# An antibody Fv against Gemmatimonas acylphosphatase

A phenylalanine in a loop near the C-terminus was the landmark of this site on acylphosphatase from Gemmatimonas. Both chains of the starting antibody Fv gathered around it. All structures here were predicted, and every effect on binding was computed from them rather than measured.

Target sequence: MEQGTSRRFRVSGRVQGVGFRWFVKEEARRLELRGWVRNEPNGDVLLEASGGTEALEELQALVRMGPPGAQVTRLVREAPDTLGDVSLPFPFAVHR

Starting Fv: VH: QVQLLESGGKLVKPGGSLRLSCAASGFTFSDYSMIWIRQAPGKGLEWISYITKGAGQTIYADSLMGRFTISRDNAKNSLYLQMNSLRTEDTAVYYCARDDERYDPRLGQYYREHHWGQGTLVTVSS VL: DIVMTQSPLSLPVTPGEPASISCRSSQSILDDLDNNYLEWYLQKPGQSPQLLIYLASNRASGVPDRFSGSGSGTDFTLKISRVEAEDAGVYYCMQVYNAPFTFGGGTKVEIK

Predicted complex (target, then binder):
Amino acid sequence: MEQGTSRRFRVSGRVQGVGFRWFVKEEARRLELRGWVRNEPNGDVLLEASGGTEALEELQALVRMGPPGAQVTRLVREAPDTLGDVSLPFPFAVHR
Amino acid sequence: QVQLLESGGKLVKPGGSLRLSCAASGFTFSDYSMIWIRQAPGKGLEWISYITKGAGQTIYADSLMGRFTISRDNAKNSLYLQMNSLRTEDTAVYYCARDDERYDPRLGQYYREHHWGQGTLVTVSS
Amino acid sequence: DIVMTQSPLSLPVTPGEPASISCRSSQSILDDLDNNYLEWYLQKPGQSPQLLIYLASNRASGVPDRFSGSGSGTDFTLKISRVEAEDAGVYYCMQVYNAPFTFGGGTKVEIK
């Protein structure tokens, strides 16, 4: 019954050009989450994911750590644009 | 050798319920996402439901209108489809399929290929 | 759900001649990395569907080179350069871009 719970995260720091989006995609797919990740013009990475609460918490921890070469200086949980009944992409997608 | 064997298809009346099973063998069931696909007599294929290998996501075609539930039991190598509030338009052969995400090293990309079961006929009629 | 529309519904073909099947999606199935998530399947009578083409234009293992796929975004085509008797059956396109994945309505290829 936790399907469709959504989280949105904004990630700041040295997070573009370091494989961050691919890292998020691979971890989100492993965690069986739907959603997307993209680079923002201001240098942030933005993602929204939906699935089980434990999987979302694990994704948040992985995103806070980031891949090798990244330096996450800020992670903010924002209100999602989608509610649990709105379909996010499956499989988990990378946007440009 | 990969084998998928569906069972449980039978004649049911409109409004009734039915549970389909798919027994998997010849591969590690828990490593694969699974699919239900149906084909009404003389009609085309319809992808209807999907469950990830860890059951973290379940997905349904809108045409099901919330009436069906996919589930799996990895310990029993089994996939299920619970069908409720059946209608005559649900009459079809129901196939389970293994969803193979395959990698093409030339392209550096994944594609999908399905391994299909034999099908089980569900007839919904007064 | 993404709707896939095939044409024609029926395609009688003389052996040795070319055949062409169209598939259109209700929205783009091209991702931001320029991959088109379109597959083509052939279902021969009494058999399960078999994969012919993946990622719009790539032949699956064992598929003869007379089969080719093309197109991008919303418009896709499967071509058979010289139809043979064993090519008879129902051809389906399928988008695997976003779940629920969806098939086209099918094109029945009949050998005349």
């Amino acid at each position: 019954m936790e399907q469709g719970t959504s989280r949105r995260f904004r990630v700041s720091g040295r997070v573009q050009g370091v494989g961050f989006r691919w890292f998020v995609k691979e971890e989100a797919r492993r965690l069986e989450l739907r959603g997307w990740v993209r680079n923002e013009p201001n240098g942030d990475v933005l993602l929204e994911a939906s699935g089980g609460t434990e999987a979302l918490e694990e994704l948040q921890a992985l995103v806070r750590m980031g891949p090798p070469g990244a330096q996450v200086t800020r992670l903010v949980r924002e209100a999602p644009d989608t509610l649990g009944d709105v379909s996010l992409p499956f499989p988990f997608a990378v946007h440009r | 050798q990969v084998q998928l064997l569906e069972s449980g298809g039978k004649l049911v009346k409109p409004g009734g319920s039915l549970r389909l099973s798919c027994a998997a063998s010849g591969f590690t069931f828990s490593d694969y996402s699974m699919i239900w696909i149906r084909q009404a007599p003389g009609k085309g294929l319809e992808w209807i439901s999907y469950i990830t290998k860890g059951a973290g996501q379940t997905i349904y075609a809108d045409s099901l209108m919330g009436r069906f539930t996919i589930s799996r039991d990895n310990a029993k190598n089994s996939l299920y489809l619970q069908m409720n509030s059946l209608r005559t338009e649900d009459t079809a052969v129901y196939y389970c399929a293994r969803d193979d995400e395959r990698y093409d090293p030339r392209l550096g990309q994944y594609y999908r290929e399905h391994h299909w079961g034999q099908g089980t006929l569900v007839t919904v009629s007064s | 759900d993404i709707v896939m529309t095939q044409s024609p519904l029926s395609l009688p073909v003389t052996p040795g001649e070319p055949a062409s099947i169209s598939c259109r999606s209700s929205q783009s199935i091209l991702d931001d990395l320029d991959n088109n998530y379109l597959e083509w399947y052939l279902q021969k009578p009494g058999q399960s569907p078999q994969l012919l083409i993946y990622l719009a234009s790539n032949r699956a293992s064992g598929v003869p080179d007379r089969f080719s796929g093309s197109g991008s975004g919303t418009d896709f085509t499967l071509k058979i350069s010289r139809v043979e008797a064993e090519d008879a059956g129902v051809y389906y396109c399928m988008q695997v871009y976003n779940a629920p994945f969806t098939f086209g309505g099918g094109t029945k290829v009949e050998i005349k």

Numbering runs sequentially along each chain and follows no antibody scheme. The phenylalanine, target Phe90, lay against heavy-chain Tyr50, Thr52, Gln57 and Ile59 and light-chain Ala99. Nearby, CDR-H2 cradled target Glu32 in hydrogen bonds, while CDR-L1 reached the target's C-terminus.

## Asparagine in place of heavy-chain Thr52, tryptophan in place of heavy-chain Glu101

Thr52, in CDR-H2, hydrogen-bonded to target Glu32 and rested against both it and Phe90. Glu101, in CDR-H3, formed a salt bridge with target Arg29. Swapping in this pair was predicted to leave the Fv a far weaker binder, and the starting design remained the baseline.

No reliable pose emerged. Asparagine may have fitted the threonine's niche poorly, or the bulky indole may have lacked room, but the effects could not be separated.

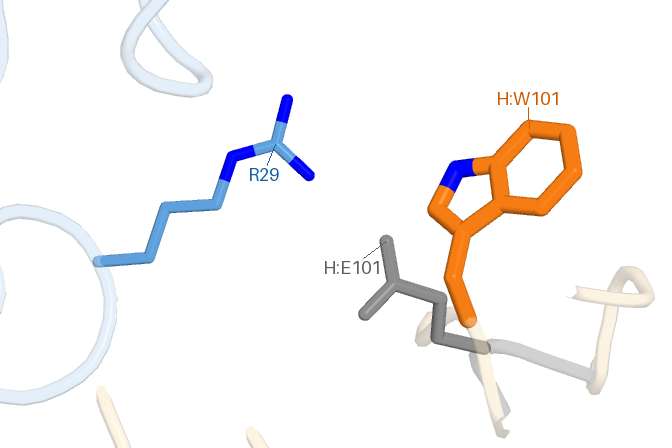
Tryptophan in place of heavy-chain Glu101, laid onto the earlier pose near target Arg29, with the old side chain gray, the new one orange and the target blue. Throughout, dashed lines are the polar contacts of just the one model drawn; only those that persist from model to model count as bonds in the text.

## Serine in place of light-chain Leu33

Leu33, in CDR-L1, had no consistent contact with the target in the starting complex. Serine appeared inconsequential for predicted binding and was not kept.

The serine found no lasting partner either, so in this pose the position probably contributed little.

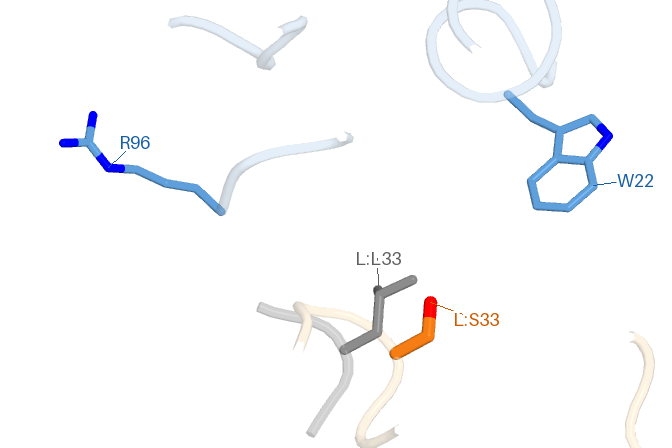
Serine in place of light-chain Leu33, with target Trp22 and Arg96.

## Serine in place of heavy-chain Gly54, glycine in place of heavy-chain His114

Gly54, in CDR-H2, hydrogen-bonded to target Glu32 through its backbone, while His114, in CDR-H3, had no regular target partner. When the pair was tried, modelled binding rose, and this design became the baseline.

Ser54 kept the backbone bond and added one from its hydroxyl, a natural donor for a carboxylate. Elsewhere, heavy-chain Tyr110 gained a hydrogen bond to target Trp22. Light-chain Asp32 gained a salt bridge to target Arg21 and a main-chain bond to Val94, giving up its bond to the backbone of target Arg96. Heavy-chain Ala55 and Glu101 lost their links to target Glu32 and Arg29, respectively. The hydroxyl was a plausible contributor, but glycine may also have let CDR-H3 resettle, so neither could take sole credit.

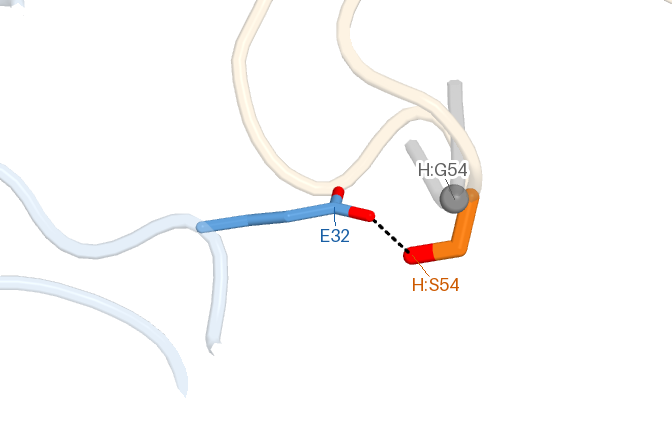
Serine in place of heavy-chain Gly54, with target Glu32.

## Tyrosine in place of light-chain Leu33

In the new baseline, Leu33 nestled against target Trp22 and Val94. Once tyrosine was introduced, the Fv was predicted to bind more loosely, so leucine stayed.

Tyrosine touched the same residues and added a hydrogen bond to the backbone of target Trp22. However, heavy-chain Tyr110 lost its bond to that tryptophan, and light-chain Asp32 its main-chain bond to target Val94. The larger ring probably unsettled its neighbours.

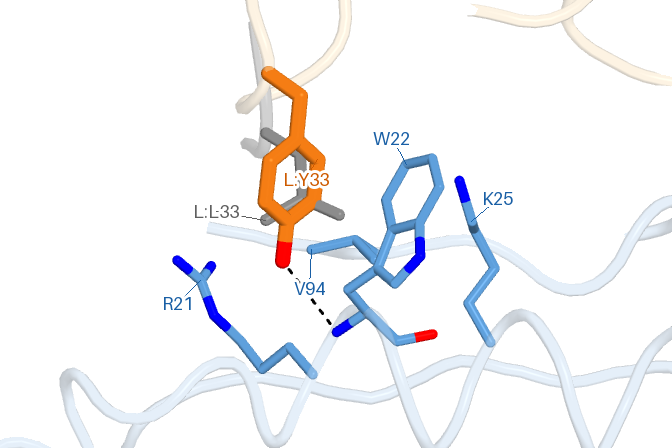
Tyrosine in place of light-chain Leu33, with target Arg21, Trp22, Lys25 and Val94.

## Valine in place of heavy-chain Thr52

Thr52 offered its hydroxyl to target Glu32 while lying against that residue and Phe90. Valine has nearly the same shape, with a methyl for the hydroxyl. Checked in silico, it looked like a downgrade and was dropped.

The packing survived, and heavy-chain Lys53 now touched target Glu32, but the hydroxyl's bond was gone, as was the backbone bond from heavy-chain Gly56 to that glutamate. Heavy-chain Gln57 also left target Phe90, and light-chain Asp32 lost its bond to target Val94. Shape alone seemed insufficient beside a carboxylate that needed donors.

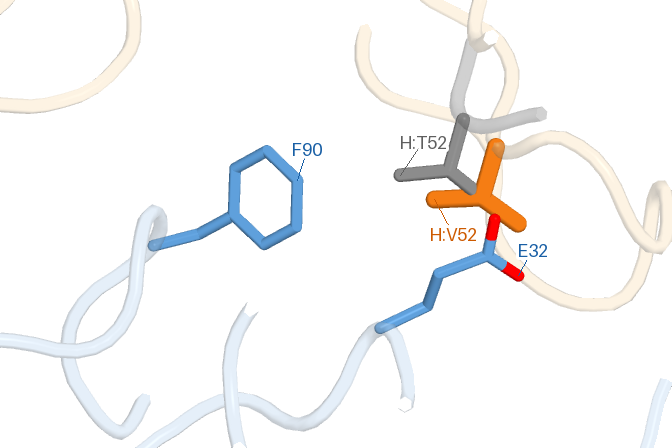
Valine in place of heavy-chain Thr52, with target Glu32 and Phe90.

## Lysine in place of heavy-chain Arg102, aspartate in place of light-chain Leu33

Arg102, in CDR-H3, made no persistent target contact, whereas Leu33 covered target Trp22 and Val94. These replacements were predicted to leave the Fv a weaker binder, and the baseline stood.

Neither new side chain settled against the target. Heavy-chain Tyr110 lost its bonds to target Trp22 and Glu26, and light-chain Asp32 traded its bond to target Val94 for one to the Arg96 backbone. A carboxylate was probably a poor match for the nonpolar patch, although the lysine could have contributed.

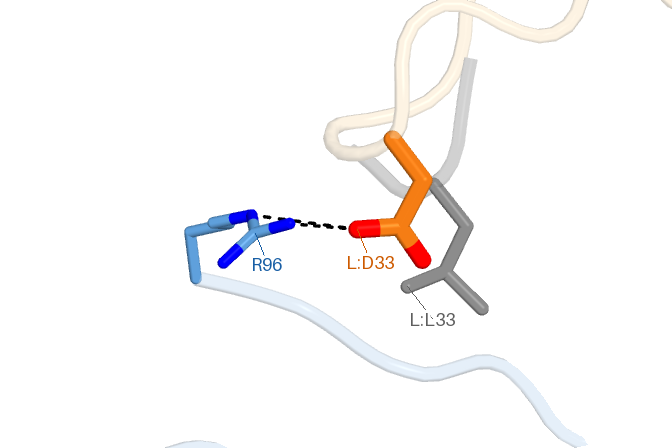
Aspartate in place of light-chain Leu33, with target Arg96 and the old binder laid onto the new pose.

## Histidine in place of light-chain Asp32, proline in place of light-chain Ala99

Asp32, in CDR-L1, paired with target Arg21, bonded to the Val94 backbone and leaned on His95 and Arg96. Ala99, in CDR-L3, touched target Phe90 and shared a main-chain hydrogen bond with it. The pair appeared severely detrimental to computed binding and was discarded.

The Fv could not be placed with confidence. Histidine removes the negative charge, and proline lacks an amide hydrogen and constrains the backbone, so either might have undone an anchor.

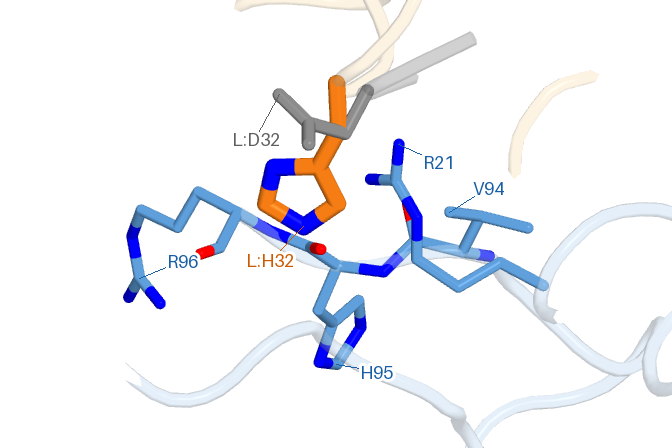
Histidine in place of light-chain Asp32, laid onto the earlier pose, with target Arg21, Val94, His95 and Arg96.

## Arginine in place of light-chain Tyr97

Tyr97, in CDR-L3, only grazed target Phe90, Pro91 and His95. When arginine was tried, modelled binding held about steady, and the baseline kept its tyrosine.

Arginine hydrogen-bonded to the backbone of target Val94, but light-chain Asp32 lost its own bond there, and light-chain Asn98 lost its bond to the target Phe90 backbone. Gain and losses may have cancelled.

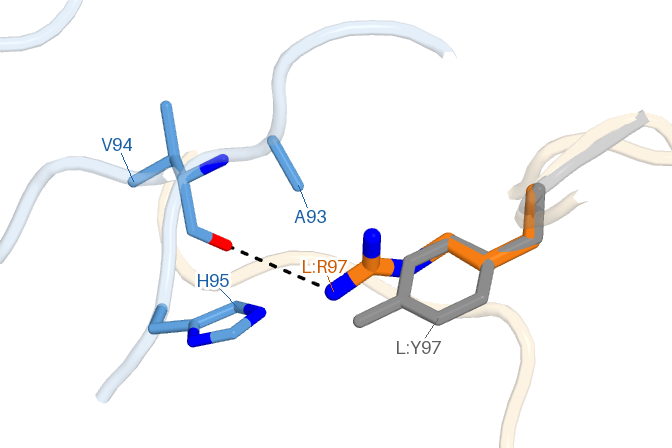
Arginine in place of light-chain Tyr97, with target Ala93, Val94 and His95.

## Asparagine in place of heavy-chain Thr52, valine in place of light-chain Asp32

Thr52 engaged target Glu32 and Phe90, while Asp32 held target Arg21 and the stretch from Val94 to Arg96. Once both were replaced, the Fv was expected to bind far more loosely, and neither change was kept.

There was no trustworthy pose to inspect. Valine cannot form a salt bridge, which offered one explanation. Both designs carrying this asparagine had fared very poorly, but neither tested it alone.

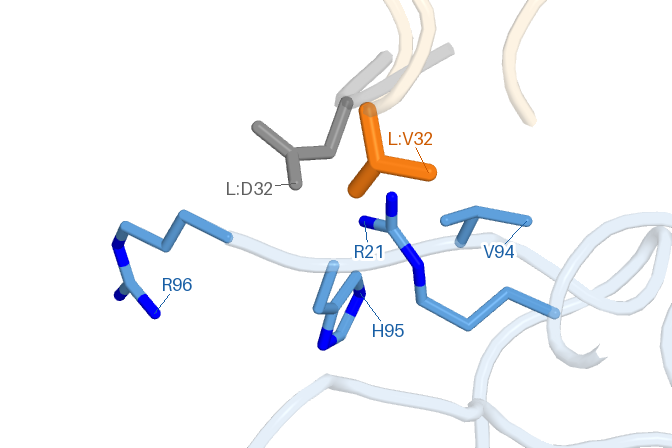
Valine in place of light-chain Asp32, laid onto the earlier pose, with target Arg21, Val94, His95 and Arg96.

## Threonine in place of light-chain Asp31

Asp31, in CDR-L1, merely brushed target Val94. Checked computationally, threonine looked like a major downgrade, so aspartate remained.

No dependable complex was predicted, and so slight a contact did not explain that. Perhaps Asp31 shaped its loop or supplied useful negative charge near the target's basic residues.

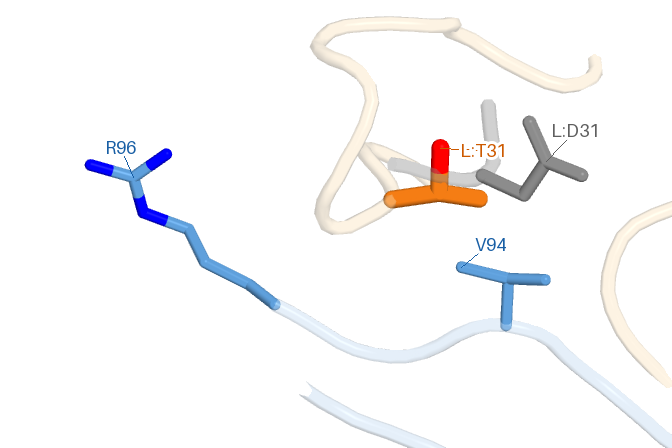
Threonine in place of light-chain Asp31, with target Val94 and Arg96.

## Threonine in place of light-chain Val96

Val96, in CDR-L3, made only glancing contact with target Pro91. Swapping in threonine was predicted to make the Fv a stronger binder, and this design became the baseline.

Threonine touched the proline just as lightly, so direct contacts did not account for the gain. A hydroxyl on a side chain of similar shape may have steadied the loop from within.

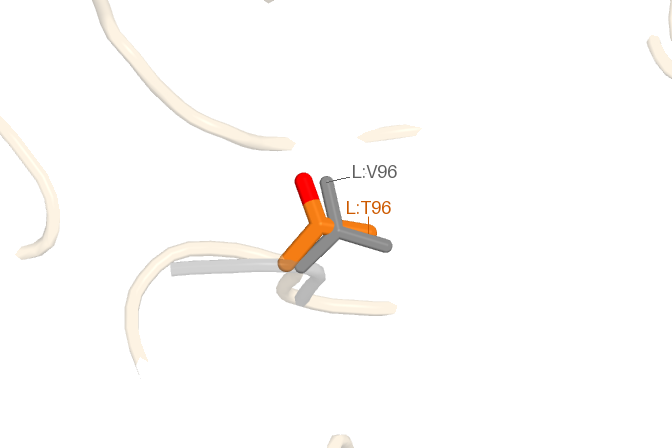
Threonine in place of light-chain Val96, with no target residue close enough to be drawn.

## Leucine in place of heavy-chain Tyr110, tyrosine in place of light-chain Asp32

In this baseline, Tyr110 of CDR-H3 hydrogen-bonded to target Trp22, Lys25 and Glu26 along a helix. Asp32 still engaged target Arg21, Val94 and Arg96. The replacements appeared strongly detrimental to predicted binding and were set aside.

Leucine had no stable hold on the target. The new tyrosine lay against target Val94 and Arg96, bonding to the latter through its own backbone, but offered no salt bridge. Light-chain Leu33 slipped off target Val94, while light-chain Phe101 gained contact with target Phe90. The added packing apparently could not repay the polar interactions lost at both positions.

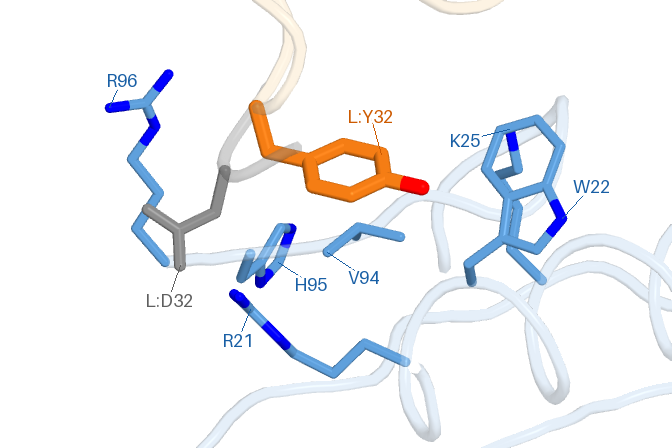
Tyrosine in place of light-chain Asp32, with target Arg21, Trp22, Lys25, Val94, His95 and Arg96.

## Alanine in place of light-chain Leu33

Leu33 spanned target Trp22 and Val94. When alanine was tried, modelled binding dropped sharply, and leucine was retained.

Alanine still touched the tryptophan but no longer reached the valine. Heavy-chain Tyr103 lost its packing against target Trp22, and heavy-chain Tyr110 its bonds to target Trp22 and Lys25. This single replacement suggested that leucine's bulk helped organize the contacts of both chains around the tryptophan. Serine had probably been tolerated earlier because leucine was not yet engaged.

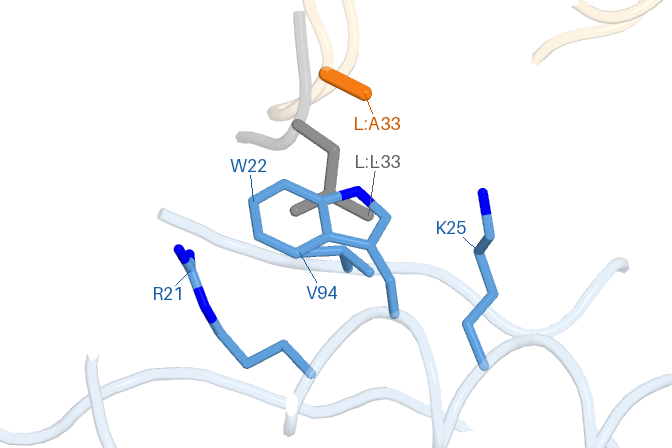
Alanine in place of light-chain Leu33, with target Arg21, Trp22, Lys25 and Val94.

## Phenylalanine in place of heavy-chain Tyr110, serine in place of light-chain Ala99

Tyr110 bonded to target Trp22, Lys25 and Glu26, and Ala99 held target Phe90 through packing and a main-chain bond. With both replaced, the Fv was predicted to bind much more loosely, and the baseline was unchanged.

Phenylalanine simply rested against target Glu26. Serine preserved alanine's contacts and added a bond to the target Phe90 backbone. The missing tyrosine hydroxyl was therefore the likelier cause, though a cost from serine could not be excluded.

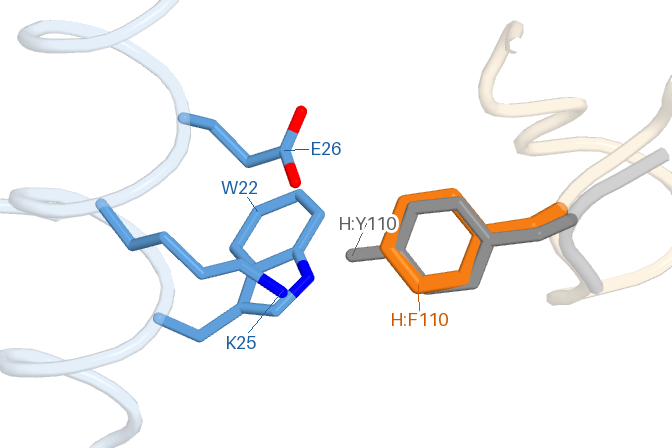
Phenylalanine in place of heavy-chain Tyr110, with target Trp22, Lys25 and Glu26.

## Histidine in place of heavy-chain Ser54, methionine in place of light-chain Leu33

Ser54 held target Glu32 by backbone and hydroxyl, while Leu33 sat against target Trp22 and Val94. Checked in silico, the pair looked like a large downgrade and was not carried forward.

Histidine kept the backbone bond and leaned on the glutamate without a side-chain bond. Methionine only skimmed target Lys25. Heavy-chain Tyr103 again left target Trp22, and heavy-chain Tyr110 lost its bonds to target Trp22 and Lys25. New contacts did not compensate: a backbone bond from heavy-chain Lys53 to target Glu32, a salt bridge from light-chain Asp32 to target Lys25, and light-chain Phe101 against target Phe90. The resemblance to the alanine design pointed to the loss of leucine, although histidine may have shared the blame.

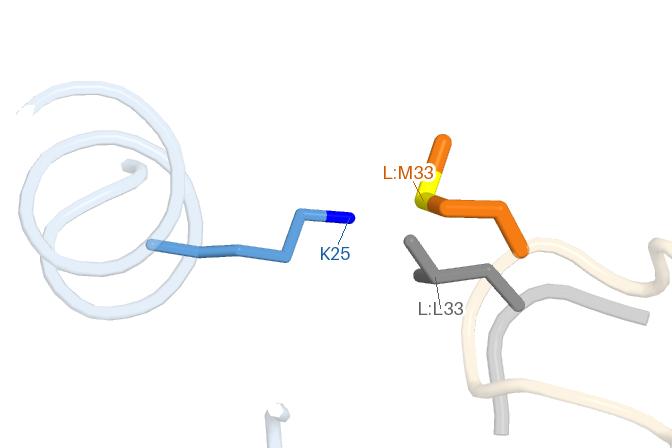
Methionine in place of light-chain Leu33, with target Lys25 and the old binder laid onto the new pose.

## The resulting Fv and what the target wants

The best design carried serine in place of heavy-chain Gly54, glycine in place of heavy-chain His114 and threonine in place of light-chain Val96. Its predicted binding was far better than that of the starting Fv, and its interface was modelled with confidence.

Final Fv: VH: QVQLLESGGKLVKPGGSLRLSCAASGFTFSDYSMIWIRQAPGKGLEWISYITKSAGQTIYADSLMGRFTISRDNAKNSLYLQMNSLRTEDTAVYYCARDDERYDPRLGQYYREGHWGQGTLVTVSS VL: DIVMTQSPLSLPVTPGEPASISCRSSQSILDDLDNNYLEWYLQKPGQSPQLLIYLASNRASGVPDRFSGSGSGTDFTLKISRVEAEDAGVYYCMQTYNAPFTFGGGTKVEIK

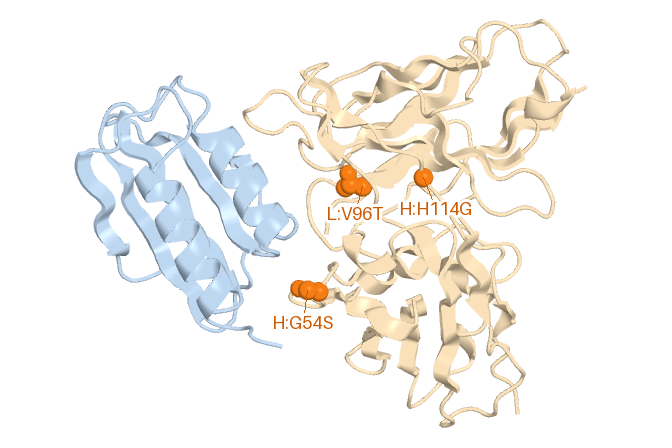
The whole final complex, with the target pale blue, the binder pale orange and the side chains that differ from the start as orange spheres.

The predictions favored a largely nonpolar seat for target Phe90 and Pro91, built from heavy-chain Tyr50, Thr52, Gln57 and Ile59 and light-chain Ala99 and Phe101, with light-chain Asn98 and Ala99 securing the target backbone. Around target Glu32 they favored compact hydrogen-bond donors: hydroxyls at heavy-chain 52 and probably 54, supported by the CDR-H2 backbone.

Around target Trp22, the preferred arrangement had leucine at light-chain 33, packing from heavy-chain Tyr103, and a tyrosine at heavy-chain 110 whose hydrogen bonds also reached target Lys25 and Glu26. Aspartate was favored at light-chain 32, facing target Arg21, although that residue and heavy-chain Tyr110 were only ever replaced alongside another.

The predictions argued against stripping these hydroxyls, removing the negative charge at light-chain 31 or 32, or exchanging the engaged leucine for something smaller, bulkier or charged. A new hydrogen bond brought no benefit in the single replacements where neighbours lost theirs. Light-chain Asp31 and Thr96 were both favored despite scarcely meeting the target, so a faint contact was no assurance that a position was free to vary.